The binder covers a patch of a carbonic anhydrase from Neisseriales where several loops run alongside the edge of a sheet and a helix near the end of the chain. The surface mixes exposed backbone and polar side chains with hydrophobic ones. The binder, a helical miniprotein of 66 residues, meets it mainly through its second helix. None of these designs has been made or assayed, so every structure and binding effect is a prediction.

Target sequence: MELILKNDDVIHLLQSIKETNSSYTEAKEHEIKTFAASQTPACTLVMCCDSRAHSTSFTFNPENNFFIVRNIGNQYILNQGCIEYGVRVLNTPLLIFLGHTGCGAVKASMGDYSGLHSSIIREIDHLALSIKKSDINSTCSETVQWRDAVINNVNQQVELAIKDFHDLRNNKSLAIIGMVLDIDNSRGEGHGKISVVNLNGETDPVKLANHEFVKSFFA

Starting binder sequence: MTAEEFKEKAQKDAKSLKALIRWMAFMMGESEEEVRKFNKEKDPDMTEEELEGLMEVHREYLEKNS

The predicted pose of the binder on its target:
């Protein structure tokens, strides 16, 4: 409490909530009325809770477009019920797993996290089980290993979702996409760049780069 | 309806947006006949005006990529 009161950045942040909300209601009231009775999102989005990972990295209009599920490490299992709701009850034709480079939960899962509180350990345990460390080249730098673990995790979450949504995949009702927000530029294309790393189980960079959906909207 | 009118409608109408997304994900390289059949199957309540709008989006894509 005392630290918050002495931090000018925090005071400004709190004051901006009122100002931003006033602008929001002025700009968006008519739009909000159009979906006040029910939601109709087009995408179920699973992303990390990391404070640097937000939908504003790719949209300023998330309201009623994205059904957003967040947990540490953008994991399928931790919020399976929420994801099933978005996909099967709300019938979103897209399911996106958005990982990010510099993910602290991924890094923790690669080492000794036994000193954390038990509730955090349980969530990281699921992440550690999802990441196939044998697929990470231990001779590379730690930065490269971390980046590759982030990508490996996204691919494993997509694999789990493909298994559970096999019916919707087979009848072309659901596309499942794995993406990475490159916060630390360890992918080398610029800070904040979003890239597709998986489309319906396909992970080959050459095939992804040549896919019409990826070329048209994610290149 | 024109392709532009359909895209603008999709920004405000959830059914049109979902149809556009399915087209992007699965149908961009397919024939007009296959796209029309697919959309009627996935959204039997789509009006003919809406379907023609989506078909115009598809034709524009094919022209730019032929």
């Amino acid at each position: 409490m005392e630290l918050i009161l002495k931090n000018d950045d925090v005071i400004h942040l709190l004051q901006s909530i009122k100002e931003t909300n006033s602008s929001y209601t002025e700009a968006k009231e008519h739009e909000i009325k159009t979906f006040a009775a029910s939601q109709t999102p087009a995408c179920t989005l699973v992303m990390c809770c990391d404070s640097r990972a937000h939908s504003t990295s790719f949209t300023f209009n998330p309201e009623n477009n994205f059904f957003i599920v967040r947990n540490i490490g953008n994991q399928y299992i931790l919020n399976q019920g929420c994801i099933e709701y978005g996909v099967r009850v709300l019938n979103t034709p897209l399911l996106i797993f958005l990982g990010h480079t510099g993910c602290g939960a991924v890094k923790a899962s690669m080492g000794d996290y036994s000193g954390l509180h038990s509730s955090i350990i349980r969530e990281i345990d699921h992440l550690a089980l999802s990441i196939k460390k044998s697929d990470i080249n231990s001779t590379c730098s730690e930065t490269v290993q971390w980046r590759d673990a982030v990508i490996n995790n996204v691919n494993q979450q997509v694999e789990l979702a493909i298994k559970d949504f096999h019916d919707l995949r087979n009848n072309k009702s659901l596309a499942i996409i794995g993406m990475v927000l490159d916060i630390d530029n360890s992918r080398g294309e610029g800070h904040g760049k979003i890239s597709v790393v998986n489309l319906n189980g396909e992970t080959d960079p050459v095939k992804l780069a040549n896919h019409e959906f990826v070329k048209s909207f994610f290149a | 309806m024109t392709a532009e009118e359909f895209k603008e409608k999709a920004q405000k109408d959830a059914k049109s947006l979902k149809a556009l997304i399915r087209w992007m994900a699965f149908m961009m390289g397919e024939s007009e006949e296959e796209v029309r059949k697919f959309n009627k199957e996935k959204d039997p309540d789509m009006t003919e005006e809406e379907l023609e709008g989506l078909m115009e989006v598809h034709r524009e894509y094919l022209e730019k990529n032929s």

The first design changes the binder's leucine 17 to isoleucine, isoleucine 21 to glutamate, and methionines 24 and 28 to phenylalanine. On the target, Leu17 rests against Ala42, Ile21 against Pro93 and Leu94, Met24 against Phe213 and Phe217, and Met28 against Phe217. The result is a large predicted loss, with no reliable placement of the binder. Burying a glutamate against hydrophobic residues could be costly, but the mutations cannot be judged separately.

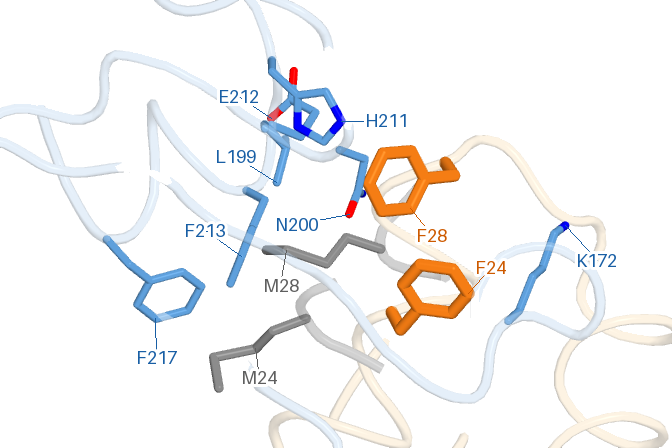
Methionines 24 and 28 to phenylalanine, overlaid on the earlier pose near target Phe213 and Phe217, with old side chains gray, new ones orange and target residues blue. Each close-up shows one of several predicted models, with close polar atoms joined by dashes; the text counts only contacts that most of the models share.

Alanine 14 to glutamine alters a second-helix residue that touches only the target's Thr40. This design ranks better and becomes the current lead. Gln14 keeps that contact and hydrogen bonds to Asn65 and the backbone of Thr40 and Asn64. The binder's Lys18 also engages target Pro41 and Ala42, while its Met28 leaves Phe217. The amide probably helps by reaching polar loop groups that a methyl cannot satisfy.

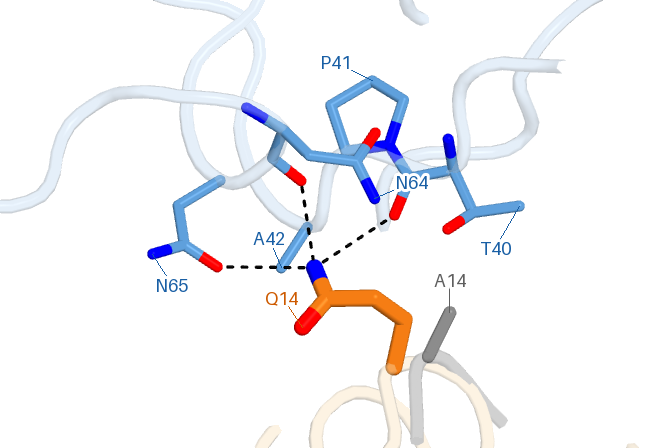
Alanine 14 to glutamine, beside target Thr40, Asn64 and Asn65.

The next design combines glutamine 14 to proline, leucine 17 to arginine, alanine 25 to methionine and methionine 46 to phenylalanine. Gln14 holds the loops just described, Leu17 and Ala25 touch target Ala42 and Phe213 respectively, and Met46 has no steady partner. It ranks far worse, and the complex cannot be modelled with confidence. A proline within the helix and a charge at a hydrophobic contact are both plausible causes.

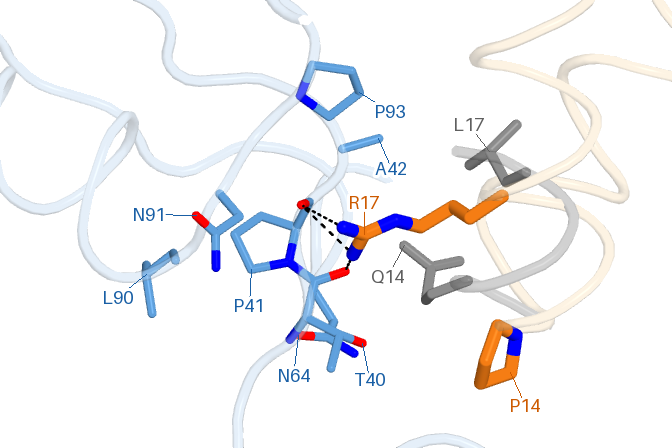
Leucine 17 to arginine and glutamine 14 to proline, near target Thr40, Ala42 and Asn64.

Glutamine 14 to aspartate replaces the amide bonded to the target's Thr40, Asn64 and Asn65. The predicted effect is negative. Asp14 still touches Thr40, but the hydrogen bonds are gone. The binder's Lys18 loses target Pro41 and Ala42, and its Met28 returns to Phe217. Aspartate is shorter and cannot donate a hydrogen bond to a backbone carbonyl, which likely explains the loss.

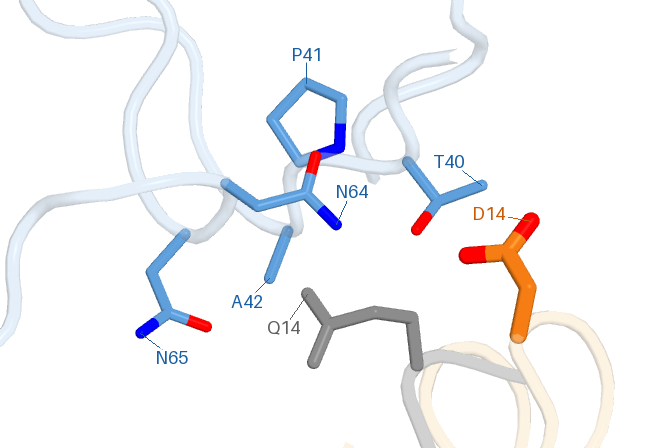
Glutamine 14 to aspartate, beside target Thr40, Asn64 and Asn65.

Methionine 46 to leucine falls in a binder loop with no lasting target contact. It brings a predicted gain, and the current lead now carries Gln14 and Leu46. Leu46 also stays clear of the target, although the binder's Arg22 now lies against target Pro93. Any benefit is presumably indirect, perhaps through the binder's own packing.

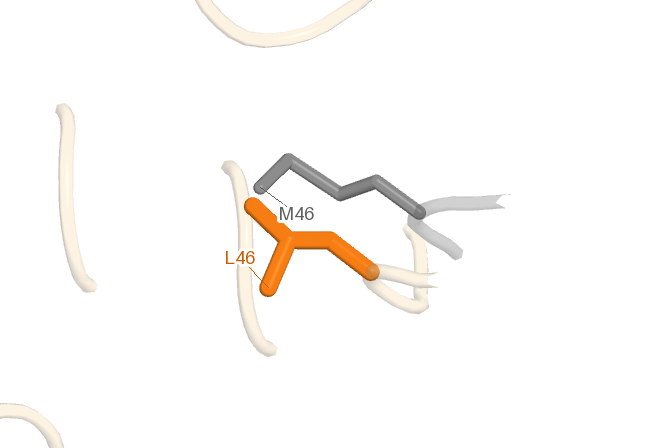
Methionine 46 to leucine, with no target residue near enough to be drawn.

Another design joins glutamine 14 to asparagine, phenylalanine 38 to tyrosine, lysine 42 to tyrosine and tyrosine 61 to lysine. Gln14 has its usual loop partners. In the third helix, Phe38 touches target Lys172, and Lys42 hydrogen bonds to Ser173 and the Asn171 backbone. Tyr61, in the fourth helix, bonds to target Glu212. The predicted loss is large.

Even so, Asn14 keeps glutamine's hydrogen bonds, Tyr38 bonds to the Lys172 backbone and Lys61 forms a salt bridge with Glu212. Tyr42 merely rests on Asn171 and Ser173, and the binder's Lys18 loses its bond to target Pro41. Those lost bonds may matter, but the contacts do not account well for so large a drop.

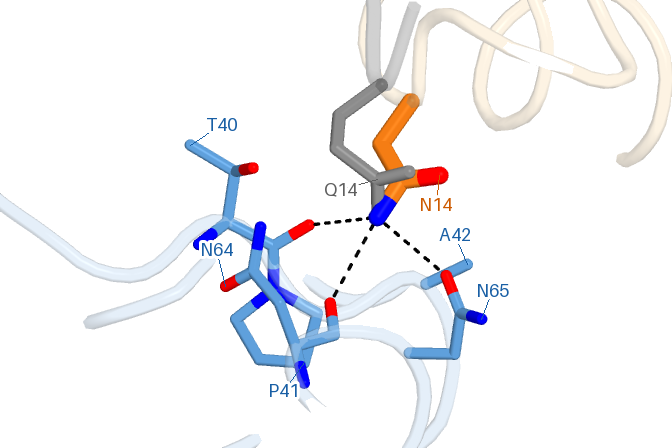
Glutamine 14 to asparagine, beside target Thr40, Asn64 and Asn65.

Phenylalanine 26 to histidine changes a second-helix ring that lies along the target from Lys172 to Ala175. The design ranks worse. His26 touches Lys172 and hydrogen bonds to its backbone, but gives up Ser173, Leu174 and Ala175. The binder's Arg22 adds a bond to the Ser173 backbone. Broad nonpolar coverage seems to be worth more here than the new polar contacts.

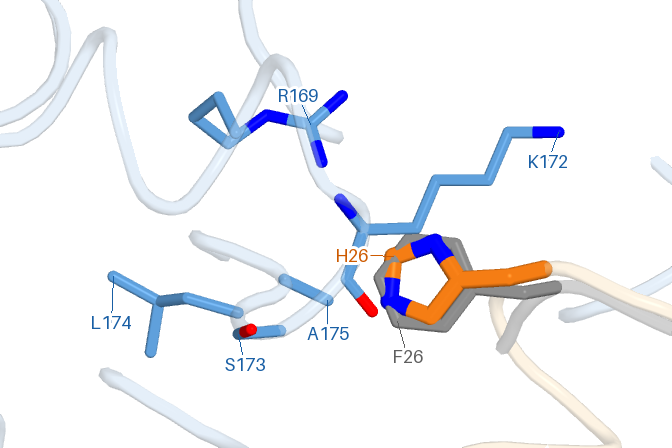
Phenylalanine 26 to histidine, beside target Lys172, Ser173, Leu174 and Ala175.

Arginine 22 to valine, methionine 24 to asparagine, phenylalanine 26 to serine and lysine 42 to arginine come next, in one design. On the target, Arg22 meets Pro93, Met24 meets Phe213 and Ser216, Phe26 covers Lys172 to Ala175, and Lys42 bonds to Asn171 and Ser173. The predicted effect is strongly negative, and no dependable binding geometry emerges. Shrinking several side chains on the second helix probably removes too much contact surface.

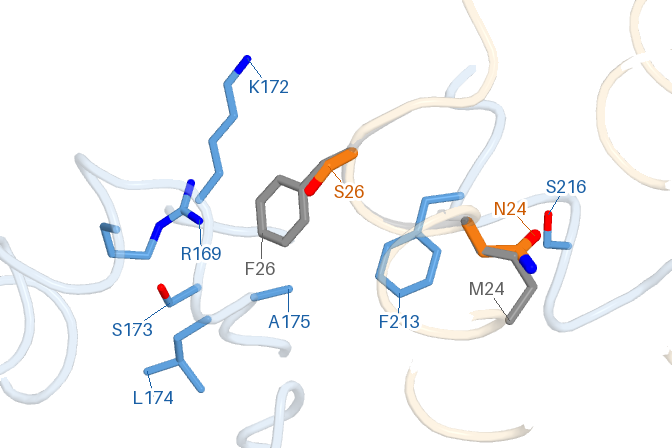
Phenylalanine 26 to serine and methionine 24 to asparagine, overlaid on the earlier pose near target Lys172, Ala175 and Phe213.

Aspartate 43 to histidine removes a negative charge from a binder loop position without a regular target partner. The design ranks better, so His43 joins the current lead. His43 makes no steady contact either. However, the binder's Arg22 gains hydrogen bonds to target Asn91 and the Ser173 backbone, while Lys18 loses its bond to Pro41 and Phe26 slips off Ser173. A better-seated Arg22 may explain the gain, though the link to position 43 is unclear.

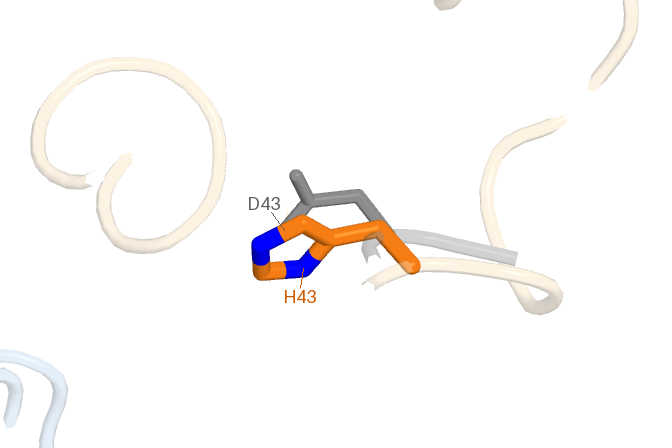
Aspartate 43 to histidine, with no target residue within drawing range.

A further design makes the mutations glutamine 14 to proline, leucine 17 to arginine, arginine 22 to histidine and methionine 24 to phenylalanine. Their existing target partners are Thr40, Asn64 and Asn65 for Gln14, Ala42 for Leu17, Asn91, Pro93 and Ser173 for Arg22, and Phe213 for Met24. It ranks far below the current lead, and the binder's position is left uncertain. Contacts along much of the helix are disturbed at once, so no single cause can be assigned.

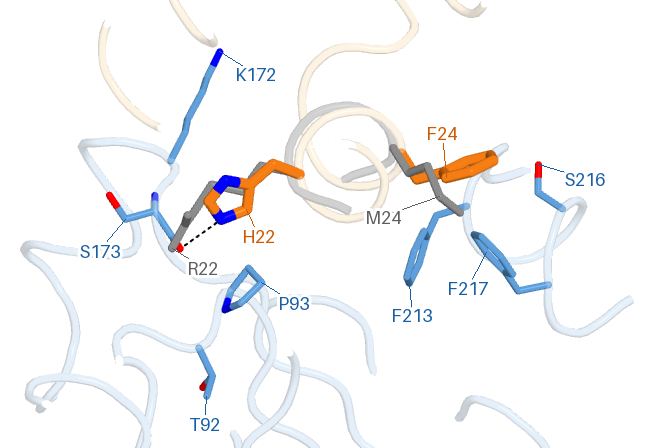
Arginine 22 to histidine and methionine 24 to phenylalanine, near target Pro93, Ser173 and Phe213.

Methionine 24 to glutamate acts on a side chain resting against the target's Phe213. A predicted loss follows. Glu24 still touches that ring, and the binder's Tyr61 loses its hydrogen bond to target Glu212. A carboxylate is probably a poor neighbour for an aromatic surface that also has an acidic residue nearby.

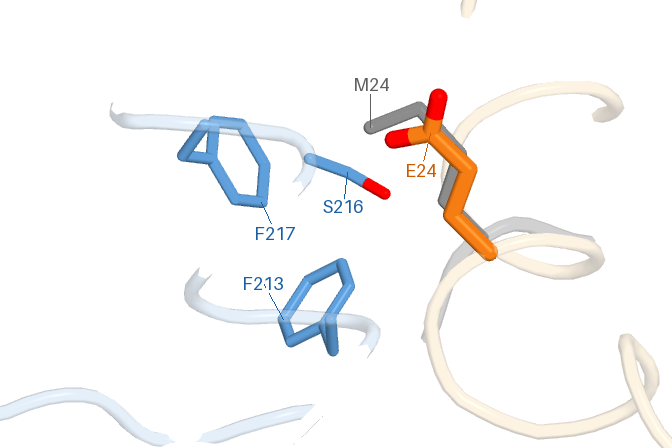
Methionine 24 to glutamate, beside target Phe213, Ser216 and Phe217.

Serine 16 to valine concerns a second-helix position that does not consistently touch the target. The ranking is essentially unchanged, and the mutation is set aside. Val16 also finds no partner, which fits a position lying outside the interface.

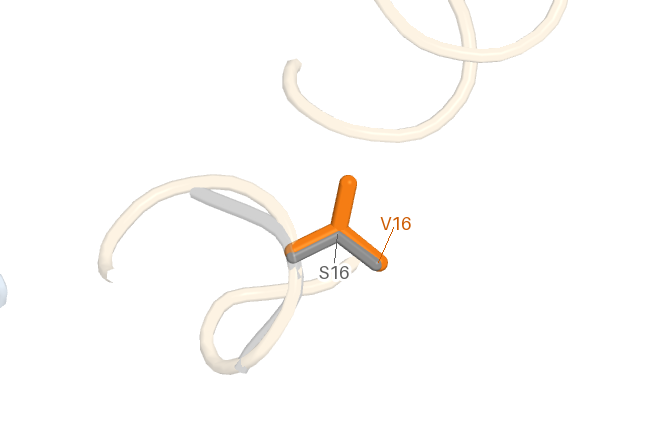
Serine 16 to valine, with no target residue close enough to show.

Alanine 25 to phenylalanine enlarges a residue whose only target contact is Phe213. The predicted effect is about neutral, and the current lead stands. Phe25 reaches into a hydrophobic hollow formed by target Leu94, Ala175, Ile177 and Phe213, while the binder's Tyr61 loses its bond to Glu212. There is evidently room for a ring, but the added packing may be offset by adjustments elsewhere.

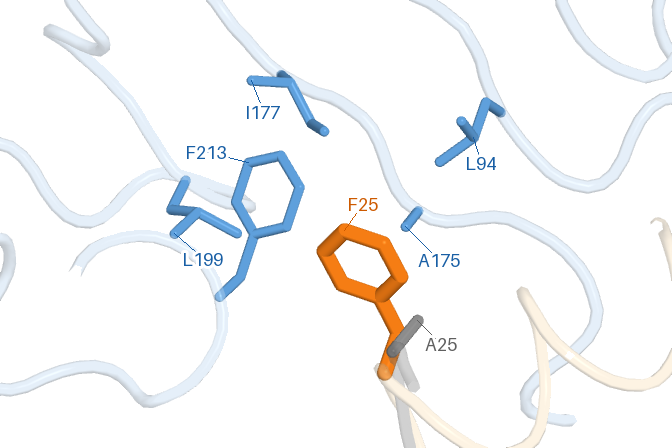
Alanine 25 to phenylalanine, among target Leu94, Ala175, Ile177 and Phe213.

Phenylalanine 38 to tyrosine adds a hydroxyl to the ring lying against target Lys172. This ranks worse. Tyr38 trades that packing for a hydrogen bond to the Lys172 backbone, and the binder's Phe26 regains target Ser173. In this setting, the bond may not repay the lost packing and the cost of taking the hydroxyl out of water.

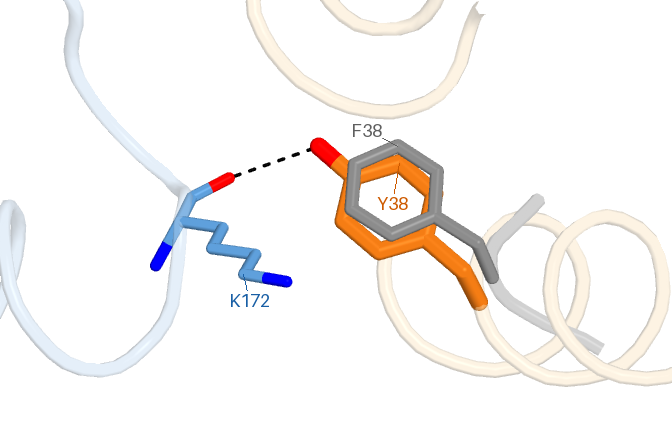
Phenylalanine 38 to tyrosine, beside target Lys172.

Glutamine 14 to proline, now on its own, again replaces the residue bonded to target Thr40, Asn64 and Asn65. The outcome is a predicted loss. Pro14 retains only the packing against Thr40, and the binder's Tyr61 lets go of target Glu212. As with aspartate, the missing amide is the likely reason, and proline may also strain the helix.

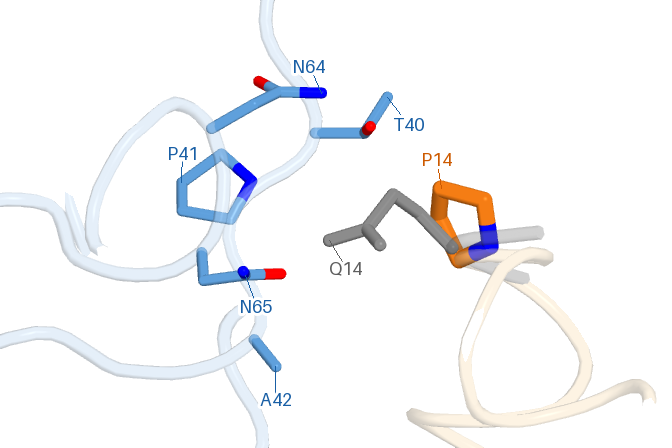
Glutamine 14 to proline, beside target Thr40, Asn64 and Asn65.

The next design brings together serine 16 to valine, methionine 24 to leucine, alanine 25 to phenylalanine and phenylalanine 38 to tyrosine. Ser16 has no steady contact, Met24 and Ala25 touch target Phe213, and Phe38 rests on target Lys172. The predicted effect is positive, and this becomes the current lead.

Val16 remains off the interface, Leu24 only grazes Phe213 and Phe217, Phe25 fills the hydrophobic hollow, and Tyr38 bonds to the Lys172 backbone. The binder's Lys18 and Phe26 recover target Pro41 and Ser173 respectively, while Tyr61 loses Glu212. Individually, Val16 and Phe25 are neutral and Tyr38 is unfavorable, and Leu24 is never tried alone. The gain could therefore come from Leu24 or from the combination.

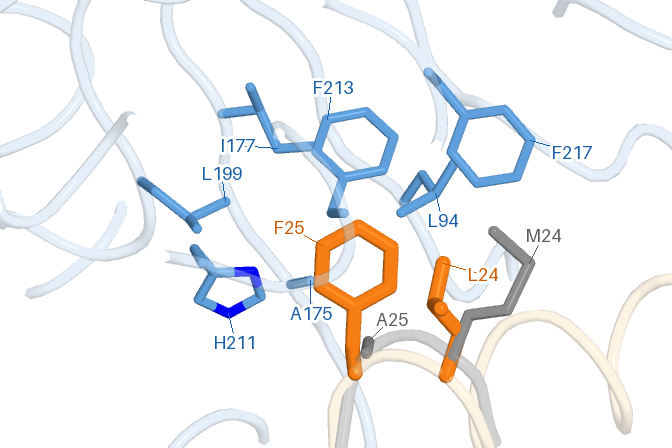
Alanine 25 to phenylalanine and methionine 24 to leucine, near target Leu94, Ile177, Phe213 and Phe217.

That design is the best overall. It carries Gln14, Val16, Leu24, Phe25, Tyr38, His43 and Leu46, ranks far better than the starting binder, and has a confidently predicted interface.

Final binder sequence: MTAEEFKEKAQKDQKVLKALIRWLFFMMGESEEEVRKYNKEKHPDLTEEELEGLMEVHREYLEKNS

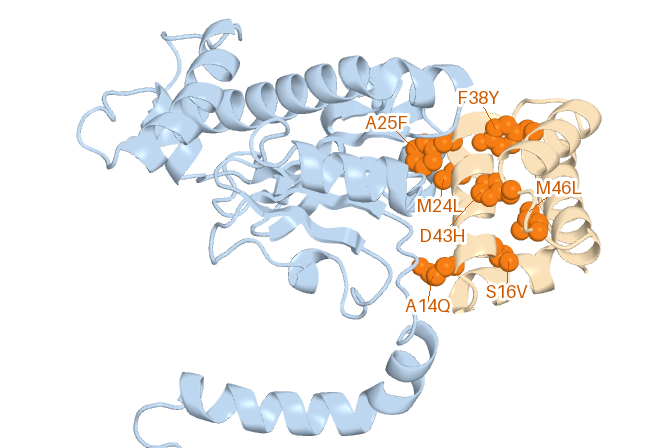
The whole final complex, with the target pale blue, the binder pale orange and the side chains that differ from the start as orange spheres.

Against this target, the predictions favor a helix with a hydrophobic contact face and polar anchors in the surrounding loops. Binder position 14 wants an amide, with glutamine best supported, to bond to target Thr40, Asn64 and Asn65. Leu17 and Ile21 cover target Ala42, Pro93 and Leu94, and Phe26 spreads from Lys172 to Ala175. Position 25 accepts an aromatic ring between target Leu94, Ala175, Ile177 and Phe213, though it brings no gain alone. The binder's long basic side chains Lys18, Arg22 and Lys42 bond to target backbone at Pro41, Leu90, Asn91, Asn171 and Ser173. These three, like Leu17 and Ile21, are never varied singly, so their importance is inferred from their contacts.

The predictions disfavor aspartate or proline at binder position 14, glutamate at 24 and histidine at 26, and they support tyrosine at 38 only in combination. A new hydrogen bond that displaces nonpolar packing does not pay on its own here, whereas Leu46 and His43, both away from the interface, each bring a predicted gain.